User: Which surface does this minibinder cover on the Methanocaldococcus jannaschii enzyme tRNA(Phe) 7-((3-amino-3-carboxypropyl)-4-demethylwyosine(37)-N(4))-methyltransferase?

Target: MGFLEDKKRTLMNLELAIREGLVDEEIIPILNKINEIDNYYTTSSCIGRVGIMEIPKDKNPKLYSRWLGKWHHYASYDELFNALKNKKEGYIVFVMNSPILHIACKDIESAKKMLELAIHSGLKASSIKSISDKRVIVEILTTYKVDTPIGEDGEIFVDNNYLKFLLDYSNSKLKRAREILMRWANRLDELKK

Starting binder: MELSQDDKEFLAELFLELFENDDRDEYPPFGFVKDVDPSGEISTEESLVNHLYAFLRGYFGHDHDLLVPYAEARAAAEEVAEIAFDRLERE

This is the structural model for those sequences.
């Protein structure tokens, strides 16, 4: 179907997801700014997260990994240590994922403008994800990431001071990533011209 | 919503094909659901169900103009996920 018809239906689904409490509240203003521009609509978003994943050694990790804790906010020490109480088997990995968005662009010229704005605002891992006759998908992303093994099979290999440092470092990087995202978001009006 | 067994198998296969080929833009999903990974990675059973829920919302909402209640869409996603999970496990 046409680009504007697809946009209309995606925005209806976004509104439903917002009413059901399924969308990161902090990213909604950014989604609204993008969706106001005729040549663009958002298809996915995440405000970023910090978490601890347990990854099995003896099963398919695509299916049997689990989050011991997962936070779309800046996690506290208490949250970190409480999550670790649930460790049992497998690799224990501390993770921080930056904010990410996917934006459908009407054509390659619109995608180029969005991508250039994102990169020049500091979202340097941003890229064109796909190109089709219907639309061009741009991925908006920073380079900030933490992916650090901290133990296995119920044993943590680092002391509590390192865990606190790791959390503080990761929260600081997530905060910086969100600031860069906001810097880009504050420039989105440049695409209305 | 009530899906036949054939419907569930069709939807599971379509979902897996789109996710493995990174062709999800053919059915713009409810990628706004928390815990759906926009990179398309499935790393937990819960994330599989969340991805399927988002997929079904897009499939029915975009192509069939059906806005079903959350509980019904979630239940359908769980049913389709059982088939998708079994197929991913064999890989």
């Amino acid at each position: 179907m046409g680009f504007l018809e697809d946009k209309k239906r995606t925005l209806m689904n976004l509104e439903l997801a917002i009413r059901e409490g399924l969308v990161d509240e902090e990213i909604i203003p950014i989604l609204n700014k993008i969706n106001e521009i005729d040549n663009y609509y958002t298809t996915s978003s995440c405000i970023g997260r910090v978490g601890i994943m347990e990854i099995p050694k003896d099963k398919n990790p695509k299916l049997y990994s689990r989050w011991l804790g997962k936070w779309h906010h800046y996690a506290s020490y208490d949250e970190l240590f409480n999550a670790l109480k649930n460790k049992k088997e497998g690799y224990i990995v501390f993770v921080m994922n930056s904010p990410i968005l996917h934006i459908a662009c009407k054509d390659i010229e619109s995608a180029k403008k969005m991508l250039e704005l994102a990169i020049h605002s500091g979202l340097k891992a941003s890229s064109i994800k796909s190109i089709s006759d219907k639309r061009v998908i741009v991925e908006i992303l920073t380079t900030y990431k933490v992916d650090t093994p901290i133990g296995e099979d119920g044993e943590i290999f680092v002391d509590n001071n390192y865990l606190k440092f790791l959390l503080d470092y990761s929260n600081s990087k997530l905060k910086r990533a969100r600031e860069i995202l906001m810097r880009w978001a504050n420039r989105l009006d440049e695409l209305k011209k | 919503m009530e899906l036949s067994q054939d419907d569930k198998e069709f939807l599971a296969e379509l979902f897996l094909e789109l996710f493995e080929n990174d062709d999800r833009d053919e059915y713009p999903p409810f990628g706004f659901v928390k815990d759906v990974d926009p990179s398309g990675e499935i790393s937990t059973e819960e994330s599989l169900v969340n991805h399927l829920y988002a997929f079904l919302r897009g499939y029915f909402g975009h192509d069939h103009d059906l806005l079903v209640p959350y509980a019904e869409a979630r239940a359908a996603a769980e049913e389709v996920a059982e088939i998708a999970f079994d197929r991913l496990e064999r890989e």

Reply: The site spans a helix near the target's N-terminus, neighbouring strands and the loops around them. The structures and binding changes described here are a computer model's predictions, not measurements.

User: Taking the start as the current lead, what do F30E, P38N and F85I do together?

Reply: Binder Phe30 and Pro38 sit in a long loop and Phe85 in helix 3. The start cannot be placed reliably on the target, so their contacts are unknown. Predicted affinity falls. This design has no dependable placement either, leaving the loss unexplained.

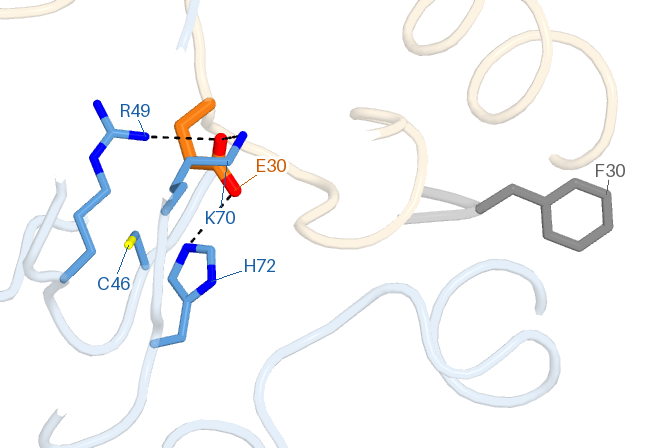
F30E near target Cys46, Arg49, Lys70 and His72, with the old binder overlaid on the new pose; the old side chain is gray, the new one orange and target residues blue. Only one of the repeated predictions is pictured each time, with dashes for its possible hydrogen bonds; some don't hold up in repeat predictions, and the text doesn't count them.

User: What about D65G?

Reply: Binder Asp65 lies between helices 2 and 3, with no assignable partner. The substitution is predicted to be harmful. Glycine may loosen the loop, but there are no trustworthy contacts to check.

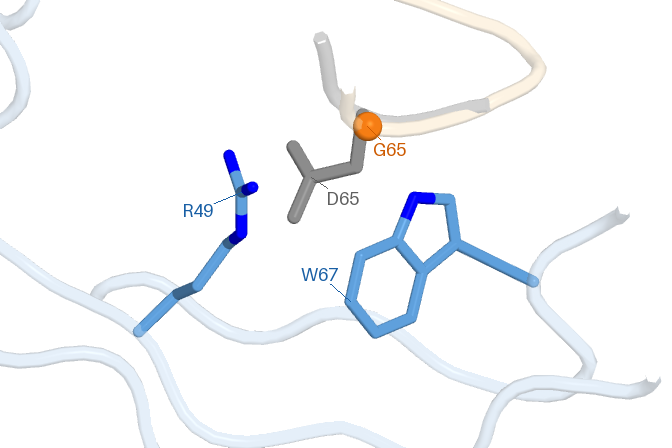
D65G near target Arg49 and Trp67, with the old binder overlaid on the new pose.

User: And G31Q?

Reply: Binder Gly31 is in the long loop, its contacts also unknown. Glutamine is predicted to impair binding. Placement remains too uncertain to say why, and the start stays the current lead.

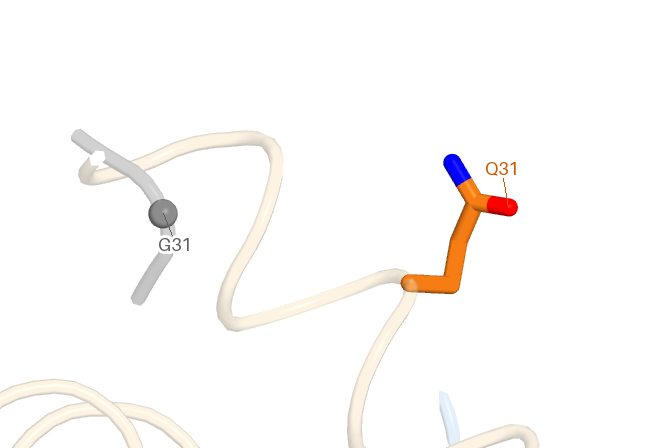
G31Q, with the old binder overlaid on the new pose and no target residue near enough to draw.

User: How does V33G with T44S fare?

Reply: Binder Val33 and Thr44 are loop residues without known partners. Predicted affinity rises sharply, making this design the current lead. It now has a defined position, with backbone hydrogen bonds from binder Gly33 to target Ser45 and from binder Ser44 to target Lys62. Removing beta-branched side chains may let the backbones approach, though neither substitution can be credited alone.

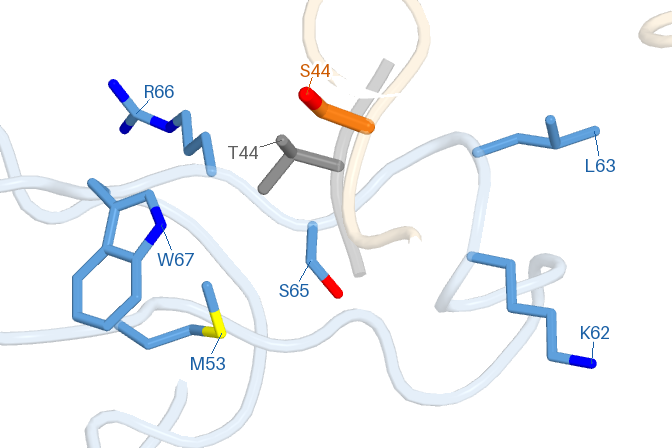
T44S among target Met53, Lys62, Leu63, Ser65, Arg66 and Trp67.

User: What does F32S do on that background?

Reply: In the binder's loop, Phe32 rests against target Leu14, Ala17, Leu22 and Val23. The substitution is predicted to be harmless, with no real gain, and is not kept. Serine hydrogen-bonds to the backbone of target Leu22 and touches Val23, while binder Asp25 gains bonds to target Thr43 and His102. These polar contacts may offset the lost packing.

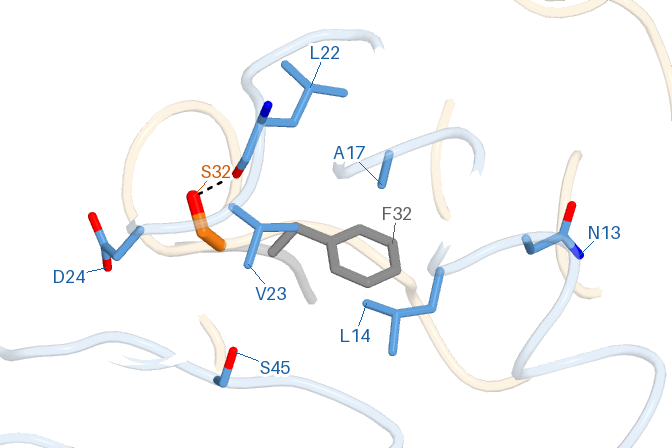
F32S with target Asn13, Leu14, Ala17, Leu22, Val23, Asp24 and Ser45.

User: And K34P?

Reply: Binder Lys34, in the same loop, lies against target Leu22, Val23 and Asp24 and shares a backbone hydrogen bond with Leu22. Predicted affinity hardly moves, so the current lead stands. Proline, which lacks a backbone NH, keeps only the packing against Leu22. A new salt bridge from binder Asp35 to target Arg49 may compensate.

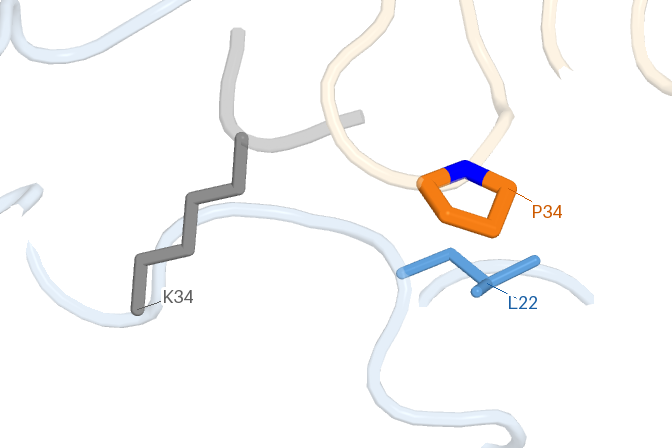
K34P beside target Leu22, with the old binder overlaid on the new pose.

User: What happens with G61S?

Reply: Gly61, in binder helix 2, only grazes target Arg9. Serine is predicted to improve binding and joins the current lead. It hydrogen-bonds to target Asn13 and suits a helix better than glycine does; either could explain the gain. The long loop also shifts, and binder Gly33 loses its bond to target Ser45.

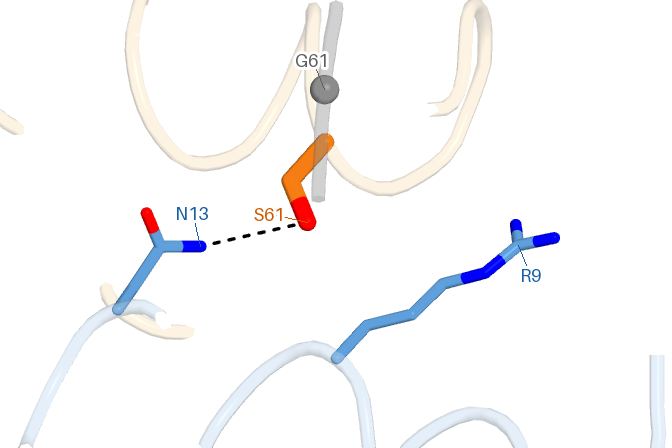
G61S with target Arg9 and Asn13.

User: How about E26Q, P38Y and D65Q?

Reply: In the binder's loops, Glu26 forms a salt bridge with target Lys134, Asp65 forms one with target Arg9, and Pro38 meets target Cys46 and Ile100. Predicted affinity falls, and the set is dropped. Gln26 only brushes target Arg135, Gln65 leans on Arg9, and Tyr38 contacts target Ser44. Losing the charge pairs is a plausible cause, but the bulky tyrosine could also contribute.

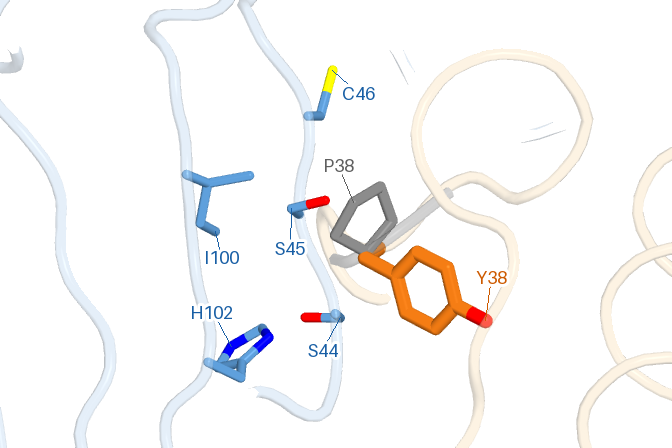
P38Y with target Ser44, Ser45, Cys46, Ile100 and His102.

User: What of G33W, K34Y and L67W?

Reply: All are binder loop positions. Gly33 skims target Leu22, Lys34 holds that residue's backbone and touches target Val23 and Asp24, and Leu67 covers target Met12, Asn13 and Leu16. The combination is predicted to be very harmful and is discarded. Trp33 makes backbone bonds with target Thr43 and Ser45, Tyr34 loses the Leu22 bond, and Trp67 keeps leucine's partners. The large rings may displace the long loop, since salt bridges to target Lys129 and Lys134 disappear.

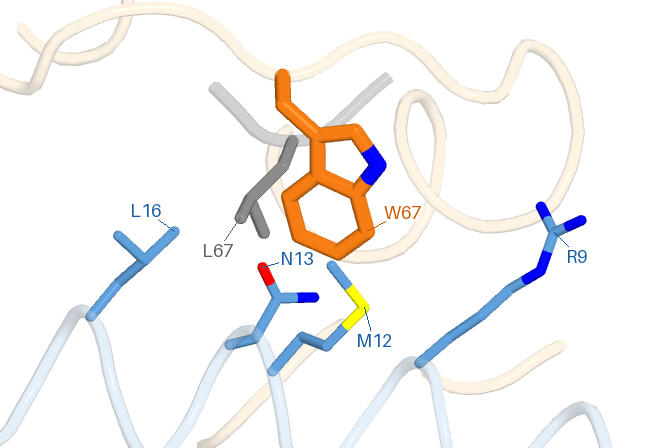
L67W against target Arg9, Met12, Asn13 and Leu16.

User: And P28A, F32S and S61I together?

Reply: Binder Pro28, in the long loop, contacts target Thr10, Tyr41, Thr43 and Arg135. Binder Phe32 now meets target Asn13, Leu14, Thr43 and Ser44, and binder Ser61 bonds to Asn13. This design is predicted to impair binding and is set aside. Ala28 scarcely reaches Thr43, Ser32 bonds to the backbone of target Leu22, and Ile61 touches target Arg9 and Asn13 without a hydrogen bond. F32S alone is neutral on the earlier background, so the other two substitutions are likelier causes.

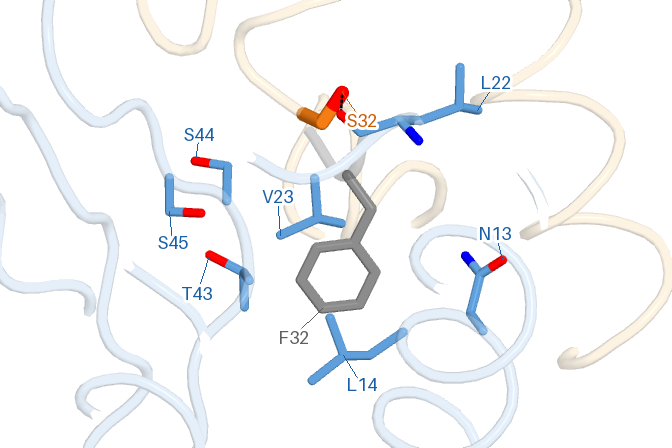
F32S with target Asn13, Leu14, Leu22, Val23, Thr43, Ser44 and Ser45.

User: What do P38F, R57G and E89Y do?

Reply: Binder Pro38 sits against target Cys46 and Ile100. Arg57, in binder helix 2, touches target Leu16 and pairs with target Glu20; Glu89, in helix 3, touches target Leu63 and hydrogen-bonds to Tyr64. Predicted affinity falls steeply, leaving the current lead unchanged. The design cannot be positioned reliably, so crowding, a lost salt bridge and a helix weakened by glycine are only possibilities.

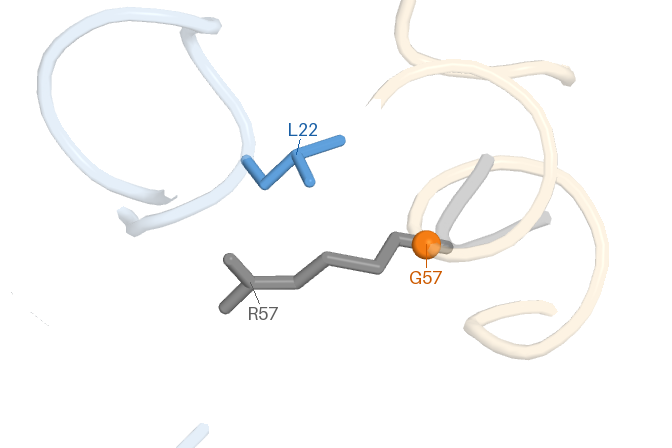
R57G near target Leu22, with the old binder overlaid on the new pose.

User: How do G40E, H62L and Y70N compare?

Reply: Gly40, in the binder's long loop, has no consistent partner. His62, in helix 2, touches target Asp6 and has a backbone hydrogen bond with Arg9. Tyr70, in helix 3, lies against target Glu20 and Leu22, with a backbone bond to the former. The trio is predicted to be helpful and enters the current lead. Glu40 forms salt bridges with target Arg49 and Lys70, Leu62 rests against Asp6 and Arg9, and binder Asn70 hydrogen-bonds to target Glu20. The added charge pairing is a plausible reason, though no substitution is isolated.

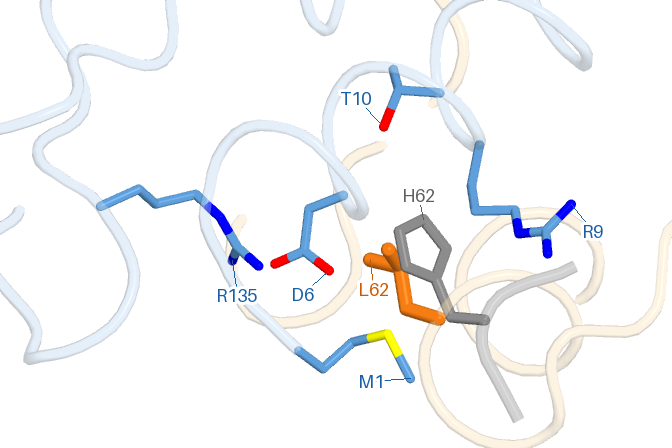
H62L with target Met1, Asp6, Arg9, Thr10 and Arg135.

User: What about S43F, S44T and R57A?

Reply: Binder loop residues Ser43 and Ser44 pair backbones with target Ser65 and Lys62 respectively, and binder Arg57 now hydrogen-bonds to target Asn13. These substitutions are predicted to impair binding severely and are not kept. No reliable contacts emerge. Thr44 also occurs in the poorly placed start, hinting that branching there is unwelcome, but either companion could be responsible.

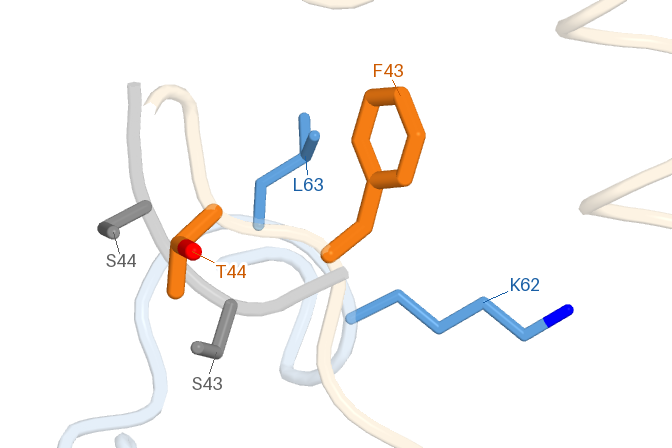
S43F and S44T near target Lys62 and Leu63, with the old binder overlaid on the new pose.

User: And F32L alone?

Reply: In the current lead, binder Phe32 nestles against target Ala17 and Leu22. Predicted affinity falls a long way, so phenylalanine stays. The design has no settled position, and contacts cannot explain the result. Serine's neutrality on an earlier background argues against a simple rule of size or hydrophobicity.

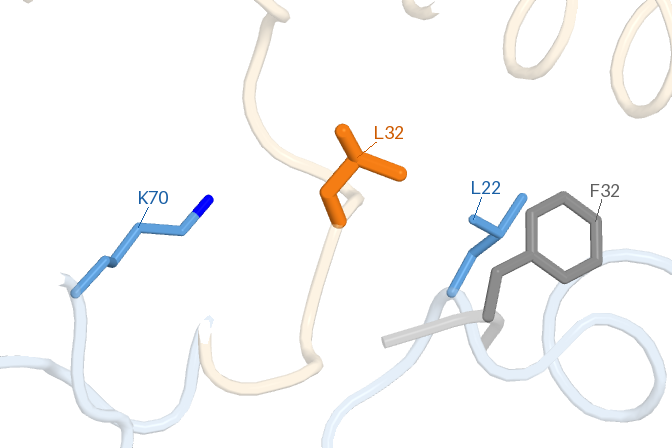
F32L near target Leu22 and Lys70, with the old binder overlaid on the new pose.

User: What happens with F30H, K34Y and S44M?

Reply: Along the binder's loop, Phe30 lightly contacts target Thr43, while Lys34 and Ser44 bond to the backbones of target Leu22 and Lys62. The set is predicted to be strongly harmful and is dropped. Its placement is unresolved; disturbed backbone pairing is possible, but no single substitution can be blamed.

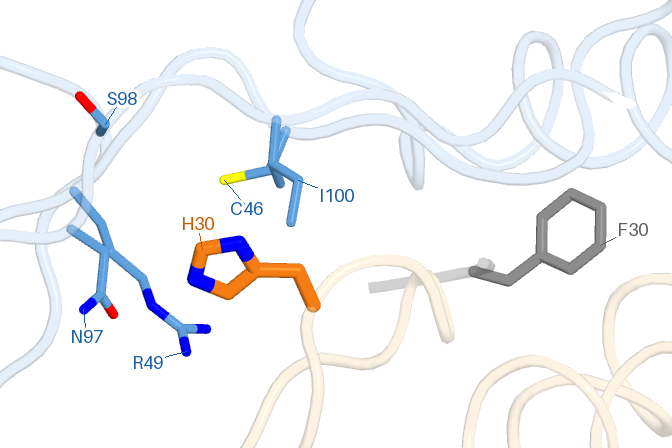
F30H near target Cys46, Arg49, Asn97, Ser98 and Ile100, with the old binder overlaid on the new pose.

User: Which design is best overall?

Reply: The one carrying V33G, G40E, T44S, G61S, H62L and Y70N, with predicted affinity far above the start's and a confidently modelled interface.

Its sequence: MELSQDDKEFLAELFLELFENDDRDEYPPFGFGKDVDPSEEISSEESLVNHLYAFLRGYFSLDHDLLVPNAEARAAAEEVAEIAFDRLERE

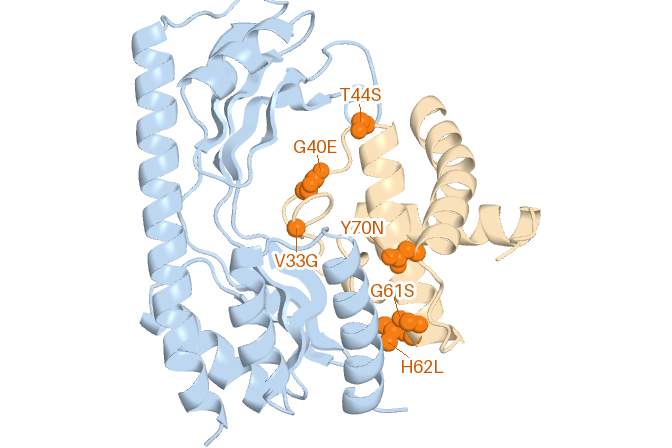
The whole final complex, with the target pale blue, the binder pale orange and side chains that differ from the start as orange spheres.

User: What does this target want from a binder?

Reply: The predictions favor a loop that pairs backbones with the target: binder Gly33, Lys34, Ser43 and Ser44 meet target Ser45, Leu22, Ser65 and Lys62 respectively. Small residues at binder positions 33 and 44, introduced together, give the largest predicted gain.

They also favor complementary charges. Binder Glu20, Asp22 and Asp65 pair with target Lys62, Lys129 and Arg9; binder Asp37 and Glu40 engage target Arg49, with Glu40 also reaching Lys70. The target's own Glu20 takes hydrogen bonds from binder Tyr53 and Asn70 and a salt bridge from Arg74, while target Asn13 suits the polar binder residues Arg57 and Ser61.

Nonpolar packing comes from binder Pro28 and Pro38 on the target's strands, binder Phe32, Leu62 and Leu67 along its helix, and binder Phe85 and Leu88 around target Leu63. Many of these contacts are never tested singly.

The predictions disfavor leucine at binder position 32 and, on the starting background, glutamine at 31 or glycine at 65. Less certainly, because the substitutions come in groups, they argue against bulk at 33, 38, 43 and 44, neutralizing Glu26 and Asp65, and trimming Pro28 or Arg57.